Antibody variants against yeast 5-formyltetrahydrofolate cyclo-ligase

A tyrosine that follows a glycine and a proline in a loop is the most distinctive residue of this site on yeast 5-formyltetrahydrofolate cyclo-ligase (UniProt P40099). The site also takes in a short stretch of strand, other loops and a helix rich in basic residues. All structures and binding outcomes here are computed predictions, and none has been measured.

The target sequence is: MATKQLLRRQIKRVINALDYDIIAAESHTISQAVRSLIASANSRRVACYMSMDKGEVTTGEIIKNLFQDGQEVFLPRCTHTSESKHFKLREDHHPHLIFHRMSSLKMVRDLKPQGPYQLKEPEPHIEESDILDVVLVPGVAFDIKTGARMGHGAGYYDDFFQRYKILHEGQKPLLVGLCLMEQVASPIPLEKHDYSMDCIVCGDGSIHWFQ

The starting antibody Fv is: VH: EVQLVESGGGLVKPGGSLRLSCAASGFTFSAAWMSWVRQAPGKGLEWVGRIKSDDDGGTTDYAAPVKGRFTISRDDSKNTLYLQMNSLKTEDTAVYYCTREGSTEEFHDSGYYYFDYWGQGTLVTVSS VL: DIVMTQSPDSLAVSLGERATINCKSSQSVLYDNNNKNWLAWYQQKPGQPPKLLMYWASTRESGVPDRFSGSGSGAEFTLTISSLQAEDVAIYYCQQYYSTPTFGGGTKVEIK

The two are predicted to dock like this:
């Protein structure tokens, strides 16, 4: 069945048609809700992603707020099992996500597009994360009734969460999905290795907890 | 089996316009990234531009010599790729190939790829 | 603007002998994050469109005979035909896709 692929196509079309002002307004609302969530959770070590120009919640304000509020900020680098010194979970799964500590907002703003994908990623020599309190998670779609997340298909985040759990005796950070209102979908079919969110923060400022 | 069939080539004067079509079959066209590659008579290959699937943003990229003059579009309901060529120059004379980009299993939608299937090409001649 | 340079321009090889085609890029096309070289090879027989032979520098496309092999990394690459056959008479092109795609100038392979 190609139900997951069809849903991914439908959501991407909607998001790609959105006015940037709508994305910006929802992203601002999300940034305020995330700021309150992190403060109330007394979280120190926060992993966040570098948002693309479109197709997702923008994270510029979130990252700025994290530094202003004194959090340790970690940003991702997408890598491969052949280049990673981390253990491999599966012979046929090669995407590896590694988070690196960013020492300042200036360091984040100075990141240059790199490689064939022109991604703004930390340099590989920068200190890697160990313990994380919160991970802010991107996705194509989120189910606010179940916590299910549909990613872009490469499995970077799900692989990272599984590796993290193995390394930290079954513990995991708080998984917070960041969701434009237009990314809300139900049902989202889950596959064997998919991780669900602990909560989802939506573009209207609502926070949906699971458990 | 994958098939790509170009049409619309011909003789045009400098400054003129021409629209090429590429009929696709044998694969899910709406999910594919498609490119145009050209080859001047007796010369090598030159990438012209590409269009991503709508799912990946539907955006276009162009080689510098054609940017602003050529427009790539697609009609997924007809499995057809288009190349609109305006303000044609003699140096645009070439066989134009419709191509499909190879698999994009990566999470990101900003990269370039190789071309796994090629049409037979259609000749465009820009001459006085 | 990655410039691709092929050598030689033309190569005459006896049937059953080895043909070696070189391709050099003006900058590395190796992506350290995934350890892949973003390089492809194409064969263009007379009167035909190009056909994909190799991608990721050394991965052979389905249906391509195993006498074709690709090697090299970074900025220098080689396509080898271990035992030239009559049907291998063609022009061979390398192509990078690390950035905006560019092709080498081609290498014509002929029977001596």
């Amino acid at each position: 069945m190609a139900t997951k692929q069809l849903l991914r196509r439908q959501i991407k079309r909607v998001i790609n048609a959105l006015d940037y002002d709508i994305i910006a307004a929802e992203s601002h609302t999300i940034s305020q809700a995330v700021r309150s969530l992190i403060a109330s959770a007394n979280s120190r070590r926060v992993a966040c992603y570098m948002s693309m120009d479109k197709g997702e919640v923008t994270t510029g304000e979130i990252i700025k707020n994290l530094f202003q509020d004194g959090q340790e900020v970690f940003l991702p680098r997408c890598t491969h099992t052949s280049e990673s010194k981390h253990f491999k979970l599966r012979e046929d799964h090669h995407p590896h996500l590694i988070f690196h500590r960013m020492s300042s907002l200036k360091m984040v703003r100075d990141l240059k597009p790199q490689g064939p994908y022109q991604l703004k990623e930390p340099e590989p020599h920068i200190e890697e994360s160990d313990i994380l309190d919160v991970v802010l998670v991107p996705g194509v779609a989120f189910d606010i009734k179940t916590g299910a997340r549909m990613g872009h298909g490469a499995g970077y985040y799900d692989d990272f969460f599984q590796r993290y759990k193995i390394l930290h005796e079954g513990q995991k950070p708080l998984l917070v999905g960041l969701c434009l209102m237009e990314q809300v979908a139900s049902p989202i079919p889950l596959e064997k290795h998919d991780y669900s969110m602990d909560c989802i923060v939506c573009g209207d400022g609502s926070i949906h907890w699971f458990q | 089996e994958v098939q790509l069939v170009e049409s619309g080539g011909g003789l045009v004067k400098p400054g003129g316009s021409l629209r090429l079509s590429c009929a696709a079959s044998g694969f899910t066209f709406s999910a594919a990234w498609m490119s145009w590659v050209r080859q001047a008579p007796g010369k090598g290959l030159e990438w012209v531009g590409r269009i991503k699937s709508d799912d990946d943003g539907g955006t276009t990229d162009y080689a510098a010599p054609v940017k602003g003059r050529f427009t790539i579009s697609r009609d997924d309901s007809k499995n057809t790729l288009y190349l609109q060529m305006n303000s044609l120059k003699t140096e645009d004379t070439a066989v134009y190939y419709c191509t499909r980009e190879g698999s994009t299993e990566e999470f990101h939608d900003s990269g370039y790829y190789y071309f796994d299937y090629w049409g037979q090409g259609t000749l465009v001649t820009v001459s006085s | 603007d990655i410039v691709m340079t092929q050598s030689p321009d033309s190569l005459a090889v006896s049937l059953g002998e080895r043909a070696t085609i070189n391709c050099k890029s003006s900058q590395s096309v190796l992506y350290d994050n995934n350890n892949k070289n973003w390089l492809a090879w194409y064969q263009q027989k007379p009167g035909q469109p190009p056909k994909l032979l190799m991608y990721w520098a050394s991965t052979r496309e389905s249906g391509v005979p195993d006498r074709f092999s690709g090697s090299g990394s970074g900025a220098e690459f080689t396509l080898t035909i271990s035992s030239l056959q009559a049907e291998d008479v063609a022009i061979y092109y390398c192509q990078q896709y690390y950035s905006t795609p560019t092709f080498g100038g081609g290498t014509k392979v002929e029977i001596k």

Numbering is sequential along each chain and follows no antibody scheme. Each step is compared with the baseline, the best design so far. Initially that is the starting Fv, which the calculation cannot place reliably on the target.

Step 1 changes heavy-chain phenylalanine 107 to tryptophan in CDR-H3 and light-chain tryptophan 38 to isoleucine in CDR-L1, and it comes out behind in the prediction. One side chain grows and the other loses its rings, but neither design docks convincingly, so contacts cannot explain the loss.

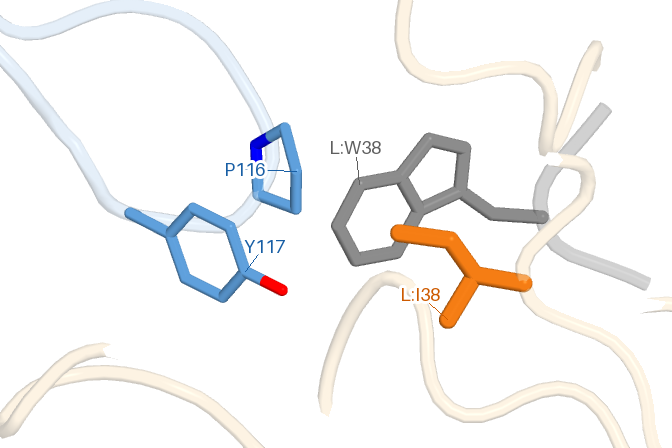
Light-chain tryptophan 38 to isoleucine, with the old side chain gray, the new one orange, and target Pro116 and Tyr117 blue. The close-ups each come from a single predicted structure, whose polar contacts are dashed; the text counts only contacts that most of the models share.

Step 2, heavy-chain tyrosine 113 to phenylalanine with light-chain aspartate 32 to lysine, is predicted to be neutral. Phe113, in CDR-H3, makes no consistent contact, while Lys32, in CDR-L1, only grazes target His80 and Glu83. The charge reversal yields no salt bridge, and the baseline stays.

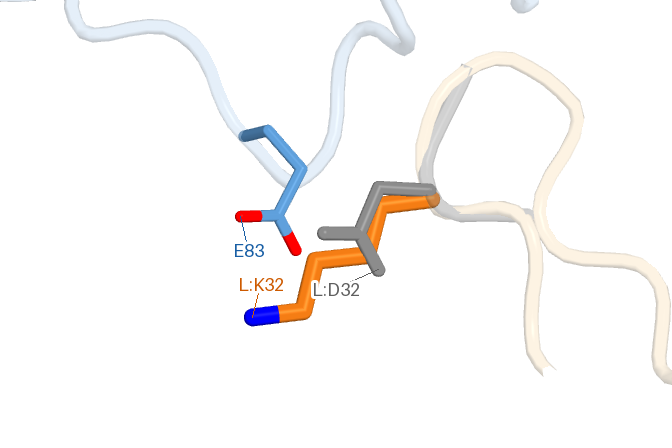
Light-chain aspartate 32 to lysine near target Glu83, with the old binder laid onto the new pose.

Step 3 takes heavy-chain phenylalanine 107 to glutamine, and the prediction is essentially unchanged. With a polar amide in place of the ring, the Fv still has no reliable position, so this says little about which chemistry belongs here.

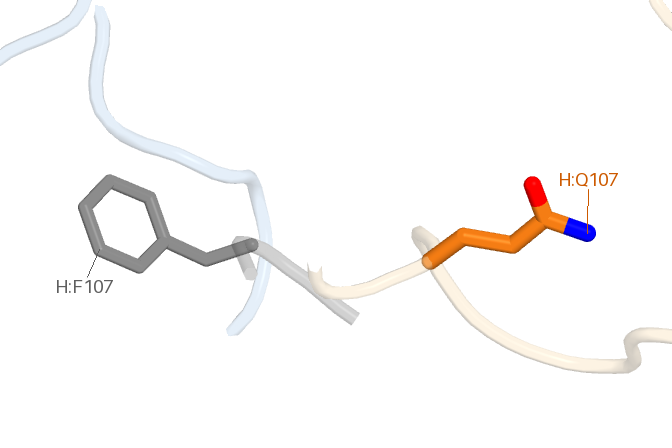
Heavy-chain phenylalanine 107 to glutamine, with the old binder laid onto the new pose.

Step 4 combines light-chain asparagine 33 to serine with light-chain tryptophan 38 to tyrosine, for a predicted gain. CDR-L1 now has a defined seat. Ser33 hydrogen-bonds to the backbone of target Cys78 and pairs main chain to main chain with His80 on the same strand. Tyr38 rests against target Pro116 and Tyr117 and hydrogen-bonds to the latter. The smaller side chains may let the loop approach more closely, though their contributions cannot be separated. Both are carried forward.

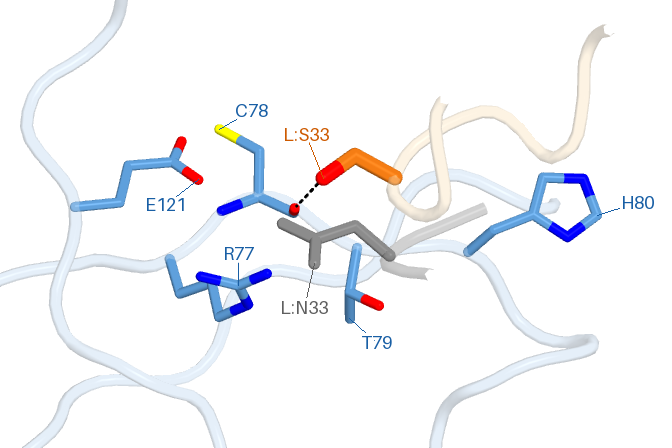
Light-chain asparagine 33 to serine beside target Cys78, Thr79 and His80.

Step 5, light-chain serine 33 to threonine, is strongly disfavored by the calculation. Where serine bonds to the target strand, the threonine variant has no dependable pose at all. The hydroxyl is retained, so the likely trouble is the extra methyl group in a tight space. Serine stays.

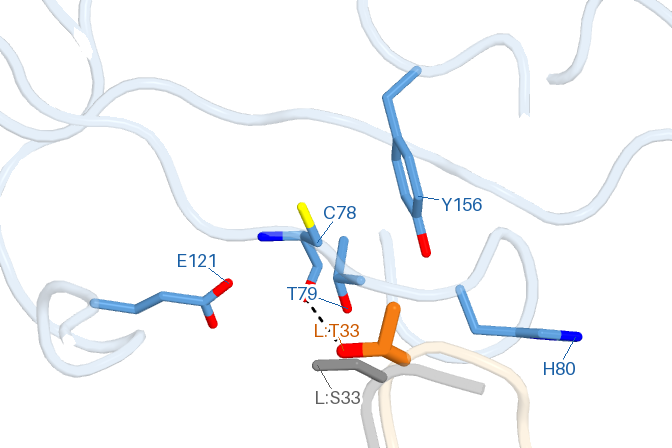
Light-chain serine 33 to threonine among target Cys78, Thr79, His80, Glu121 and Tyr156.

Step 6 brings heavy-chain histidine 108 to tryptophan, heavy-chain serine 110 to asparagine and light-chain aspartate 32 to serine, and the predicted effect is positive. His108 meets only target Tyr117, whereas the larger indole also reaches Leu119. Next door, heavy-chain Phe107 settles against target His152, Ala154 and Tyr156. Asn110 and Ser32 make only glancing contacts, like their predecessors. Broader aromatic packing by CDR-H3 is a plausible cause, but no mutation is tested alone. All three enter the baseline.

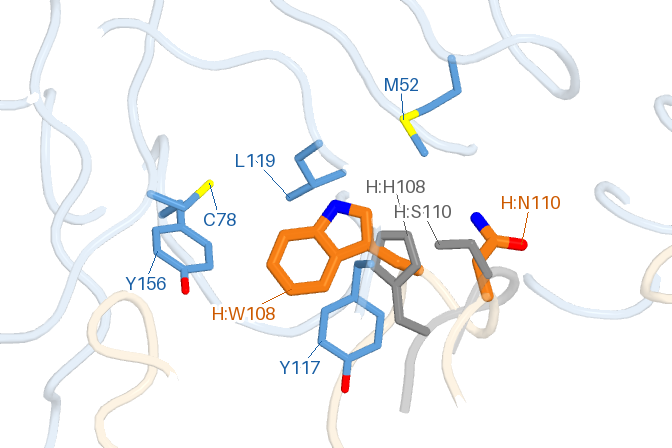
Heavy-chain histidine 108 to tryptophan and serine 110 to asparagine, with target Met52, Cys78, Tyr117, Leu119 and Tyr156.

Step 7 changes light-chain tyrosine 31 to phenylalanine and gives a large predicted loss. The tyrosine, in CDR-L1, lies across target Gly115, Pro116 and Tyr117, and without its hydroxyl the docking becomes uncertain. That suggests a polar role, although the baseline contacts show no hydrogen bond to account for it.

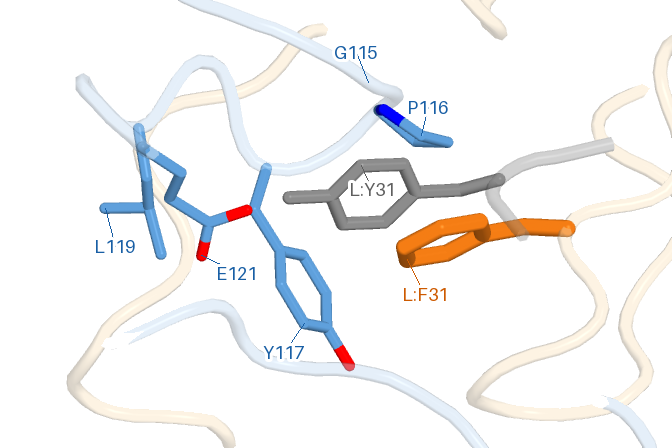
Light-chain tyrosine 31 to phenylalanine near target Gly115, Pro116, Tyr117, Leu119 and Glu121.

Step 8, light-chain asparagine 35 to serine, comes out level in the prediction. Either CDR-L1 residue leans on target His80 and hydrogen-bonds to Ser82, so the two polar side chains seem to do the same job. A salt bridge appears between heavy-chain Asp55 and target Arg9 without changing the outcome, and asparagine is kept.

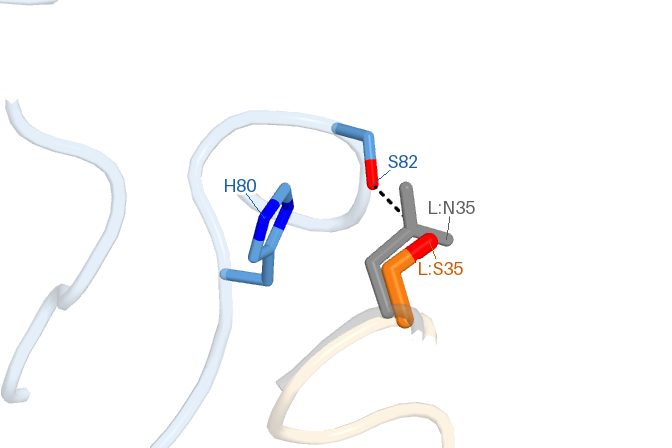
Light-chain asparagine 35 to serine beside target His80 and Ser82.

Step 9 takes light-chain tyrosine 38 to histidine, which is predicted to be strongly deleterious. Tyrosine offers the target's Pro116 and Tyr117 both packing and a hydrogen bond, while the histidine variant cannot be placed with confidence. The shorter, more polar imidazole probably cannot supply both at once.

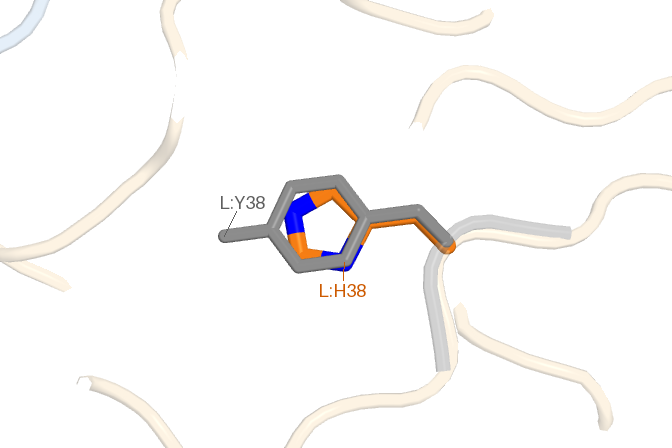
Light-chain tyrosine 38 to histidine, with the old binder laid onto the new pose.

Step 10 pairs light-chain serine 32 to aspartate with light-chain tyrosine 98 to phenylalanine, and it falls far behind in the prediction. In the baseline, Ser32 brushes target Thr79, His80 and Glu83, and Tyr98 of CDR-L3 covers target Gly115 and Pro116. The variant has no trustworthy pose. Aspartate might repel Glu83, but the step 4 design docks with it present, so the missing hydroxyl is also a suspect.

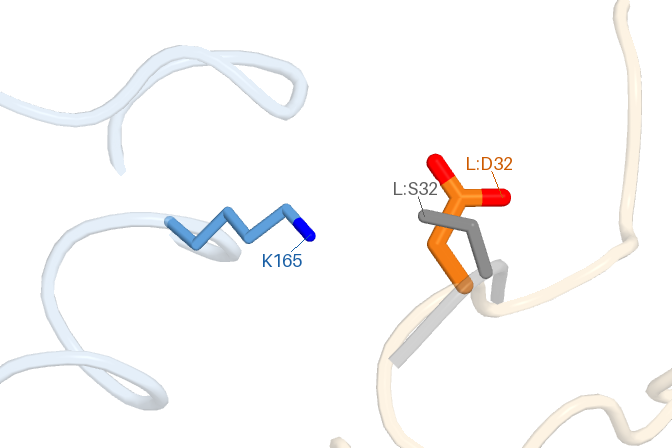
Light-chain serine 32 to aspartate with target Lys165, the old binder laid onto the new pose.

Step 11, heavy-chain alanine 31 to glutamate, is predicted to be beneficial. The alanine in CDR-H1 has no lasting contact, whereas glutamate runs alongside target Arg9 and forms a salt bridge with it. Its length and negative charge appear to suit the basic helix, and it joins the baseline.

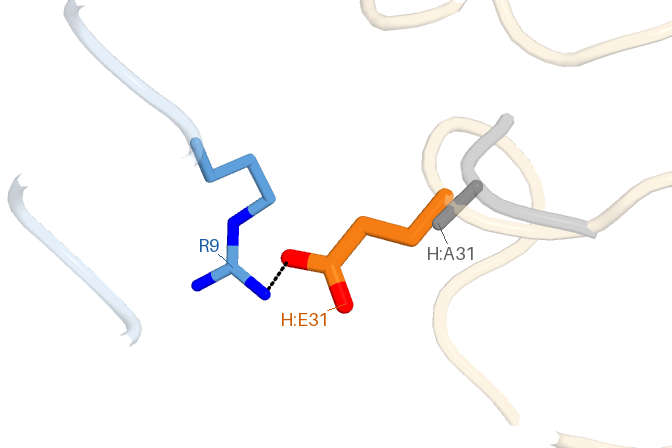
Heavy-chain alanine 31 to glutamate beside target Arg9.

Step 12 changes heavy-chain asparagine 110 to tyrosine, at a slight predicted loss. In the current baseline, Asn110 sits against target Tyr117 and hydrogen-bonds to its backbone. The tyrosine lies on target Met52 instead, and the other CDR-H3 contacts shift. Heavy-chain Phe107 trades target His152 and Ala154 for Tyr117, while heavy-chain Trp108 trades Tyr117 for Arg8. The new contacts may nearly offset the old, but asparagine stays.

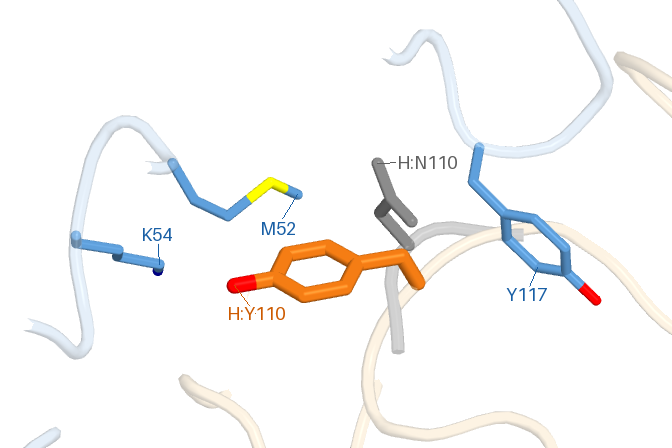
Heavy-chain asparagine 110 to tyrosine with target Met52, Lys54 and Tyr117.

Step 13 takes light-chain serine 33 to leucine, and the predicted effect is strongly negative. Leucine keeps the main-chain bond to target His80 and presses against Cys78 and Thr79, but the hydrogen bond to the Cys78 backbone is gone. Contacts change farther off too, with heavy-chain Glu31 switching its salt bridge from target Arg9 to Arg13. Taken with the threonine result, this suggests that the position needs both a hydroxyl and minimal bulk.

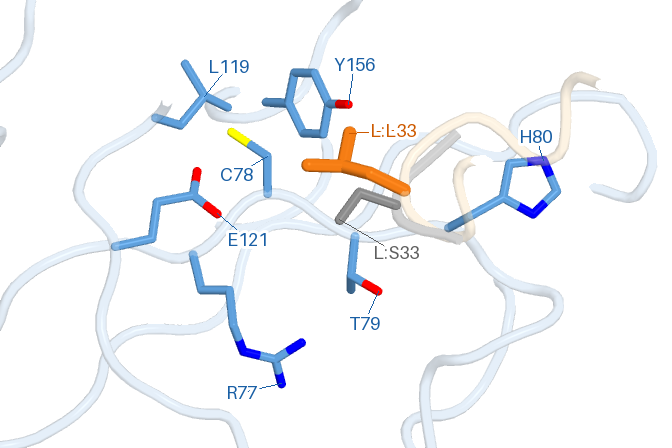
Light-chain serine 33 to leucine beside target Arg77, Cys78, Thr79 and His80.

Step 14 combines heavy-chain tryptophan 108 to methionine, light-chain asparagine 35 to tyrosine and light-chain tyrosine 38 to phenylalanine, and the calculation disfavors it. Trp108 by now spans target Cys78, Tyr117, Leu119 and Tyr156, of which methionine keeps only Tyr117. Phe38 preserves the ring packing but cannot hydrogen-bond to Tyr117, and heavy-chain Phe107 leaves target His152 and Ala154 for Cys78. Tyr35 extends from target His80 onto Ser82 and Glu83. The losses seem to outweigh the additions, though no single mutation can be blamed.

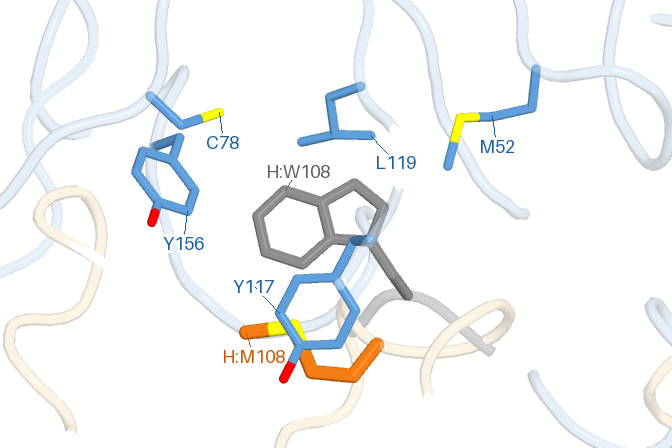
Heavy-chain tryptophan 108 to methionine among target Met52, Cys78, Tyr117, Leu119 and Tyr156.

The best design overall is the one from step 11, which comes out far ahead of the start in the prediction, with an interface modelled at moderate confidence. It differs from the start by heavy-chain Glu31, Trp108 and Asn110 and light-chain Ser32, Ser33 and Tyr38.

Its sequence is: VH: EVQLVESGGGLVKPGGSLRLSCAASGFTFSEAWMSWVRQAPGKGLEWVGRIKSDDDGGTTDYAAPVKGRFTISRDDSKNTLYLQMNSLKTEDTAVYYCTREGSTEEFWDNGYYYFDYWGQGTLVTVSS VL: DIVMTQSPDSLAVSLGERATINCKSSQSVLYSSNNKNYLAWYQQKPGQPPKLLMYWASTRESGVPDRFSGSGSGAEFTLTISSLQAEDVAIYYCQQYYSTPTFGGGTKVEIK

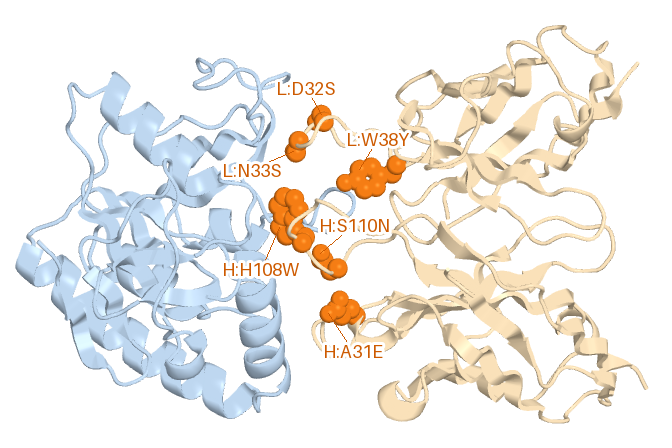
The whole final complex, with the target pale blue, the binder pale orange and the side chains that differ from the start as orange spheres.

The predictions favor a binder that surrounds the target loop from Gly115 to Tyr117 with aromatic rings, here light-chain Tyr31, Tyr38 and Tyr98 and heavy-chain Trp108. Heavy-chain Phe107 extends that surface to target His152, Ala154 and Tyr156, and heavy-chain Asn110 adds a hydrogen bond to the loop's backbone. Along the target strand they favor small polar residues, above all light-chain Ser33, with Ser32 bonding to nearby target Glu83 and either asparagine or serine serving at light-chain 35. Opposite the basic helix they favor acids, with heavy-chain Glu31 and Asp55 meeting target Arg9 and Arg13.

The calculation argues most clearly against branching or bulk at light-chain 33, removing the hydroxyl of light-chain Tyr31, and histidine at light-chain 38. Tyrosine at heavy-chain 110 carries a small predicted cost. Phenylalanine at light-chain 38 or 98 and methionine at heavy-chain 108 also call for caution, though each is disfavored only in combination with other mutations.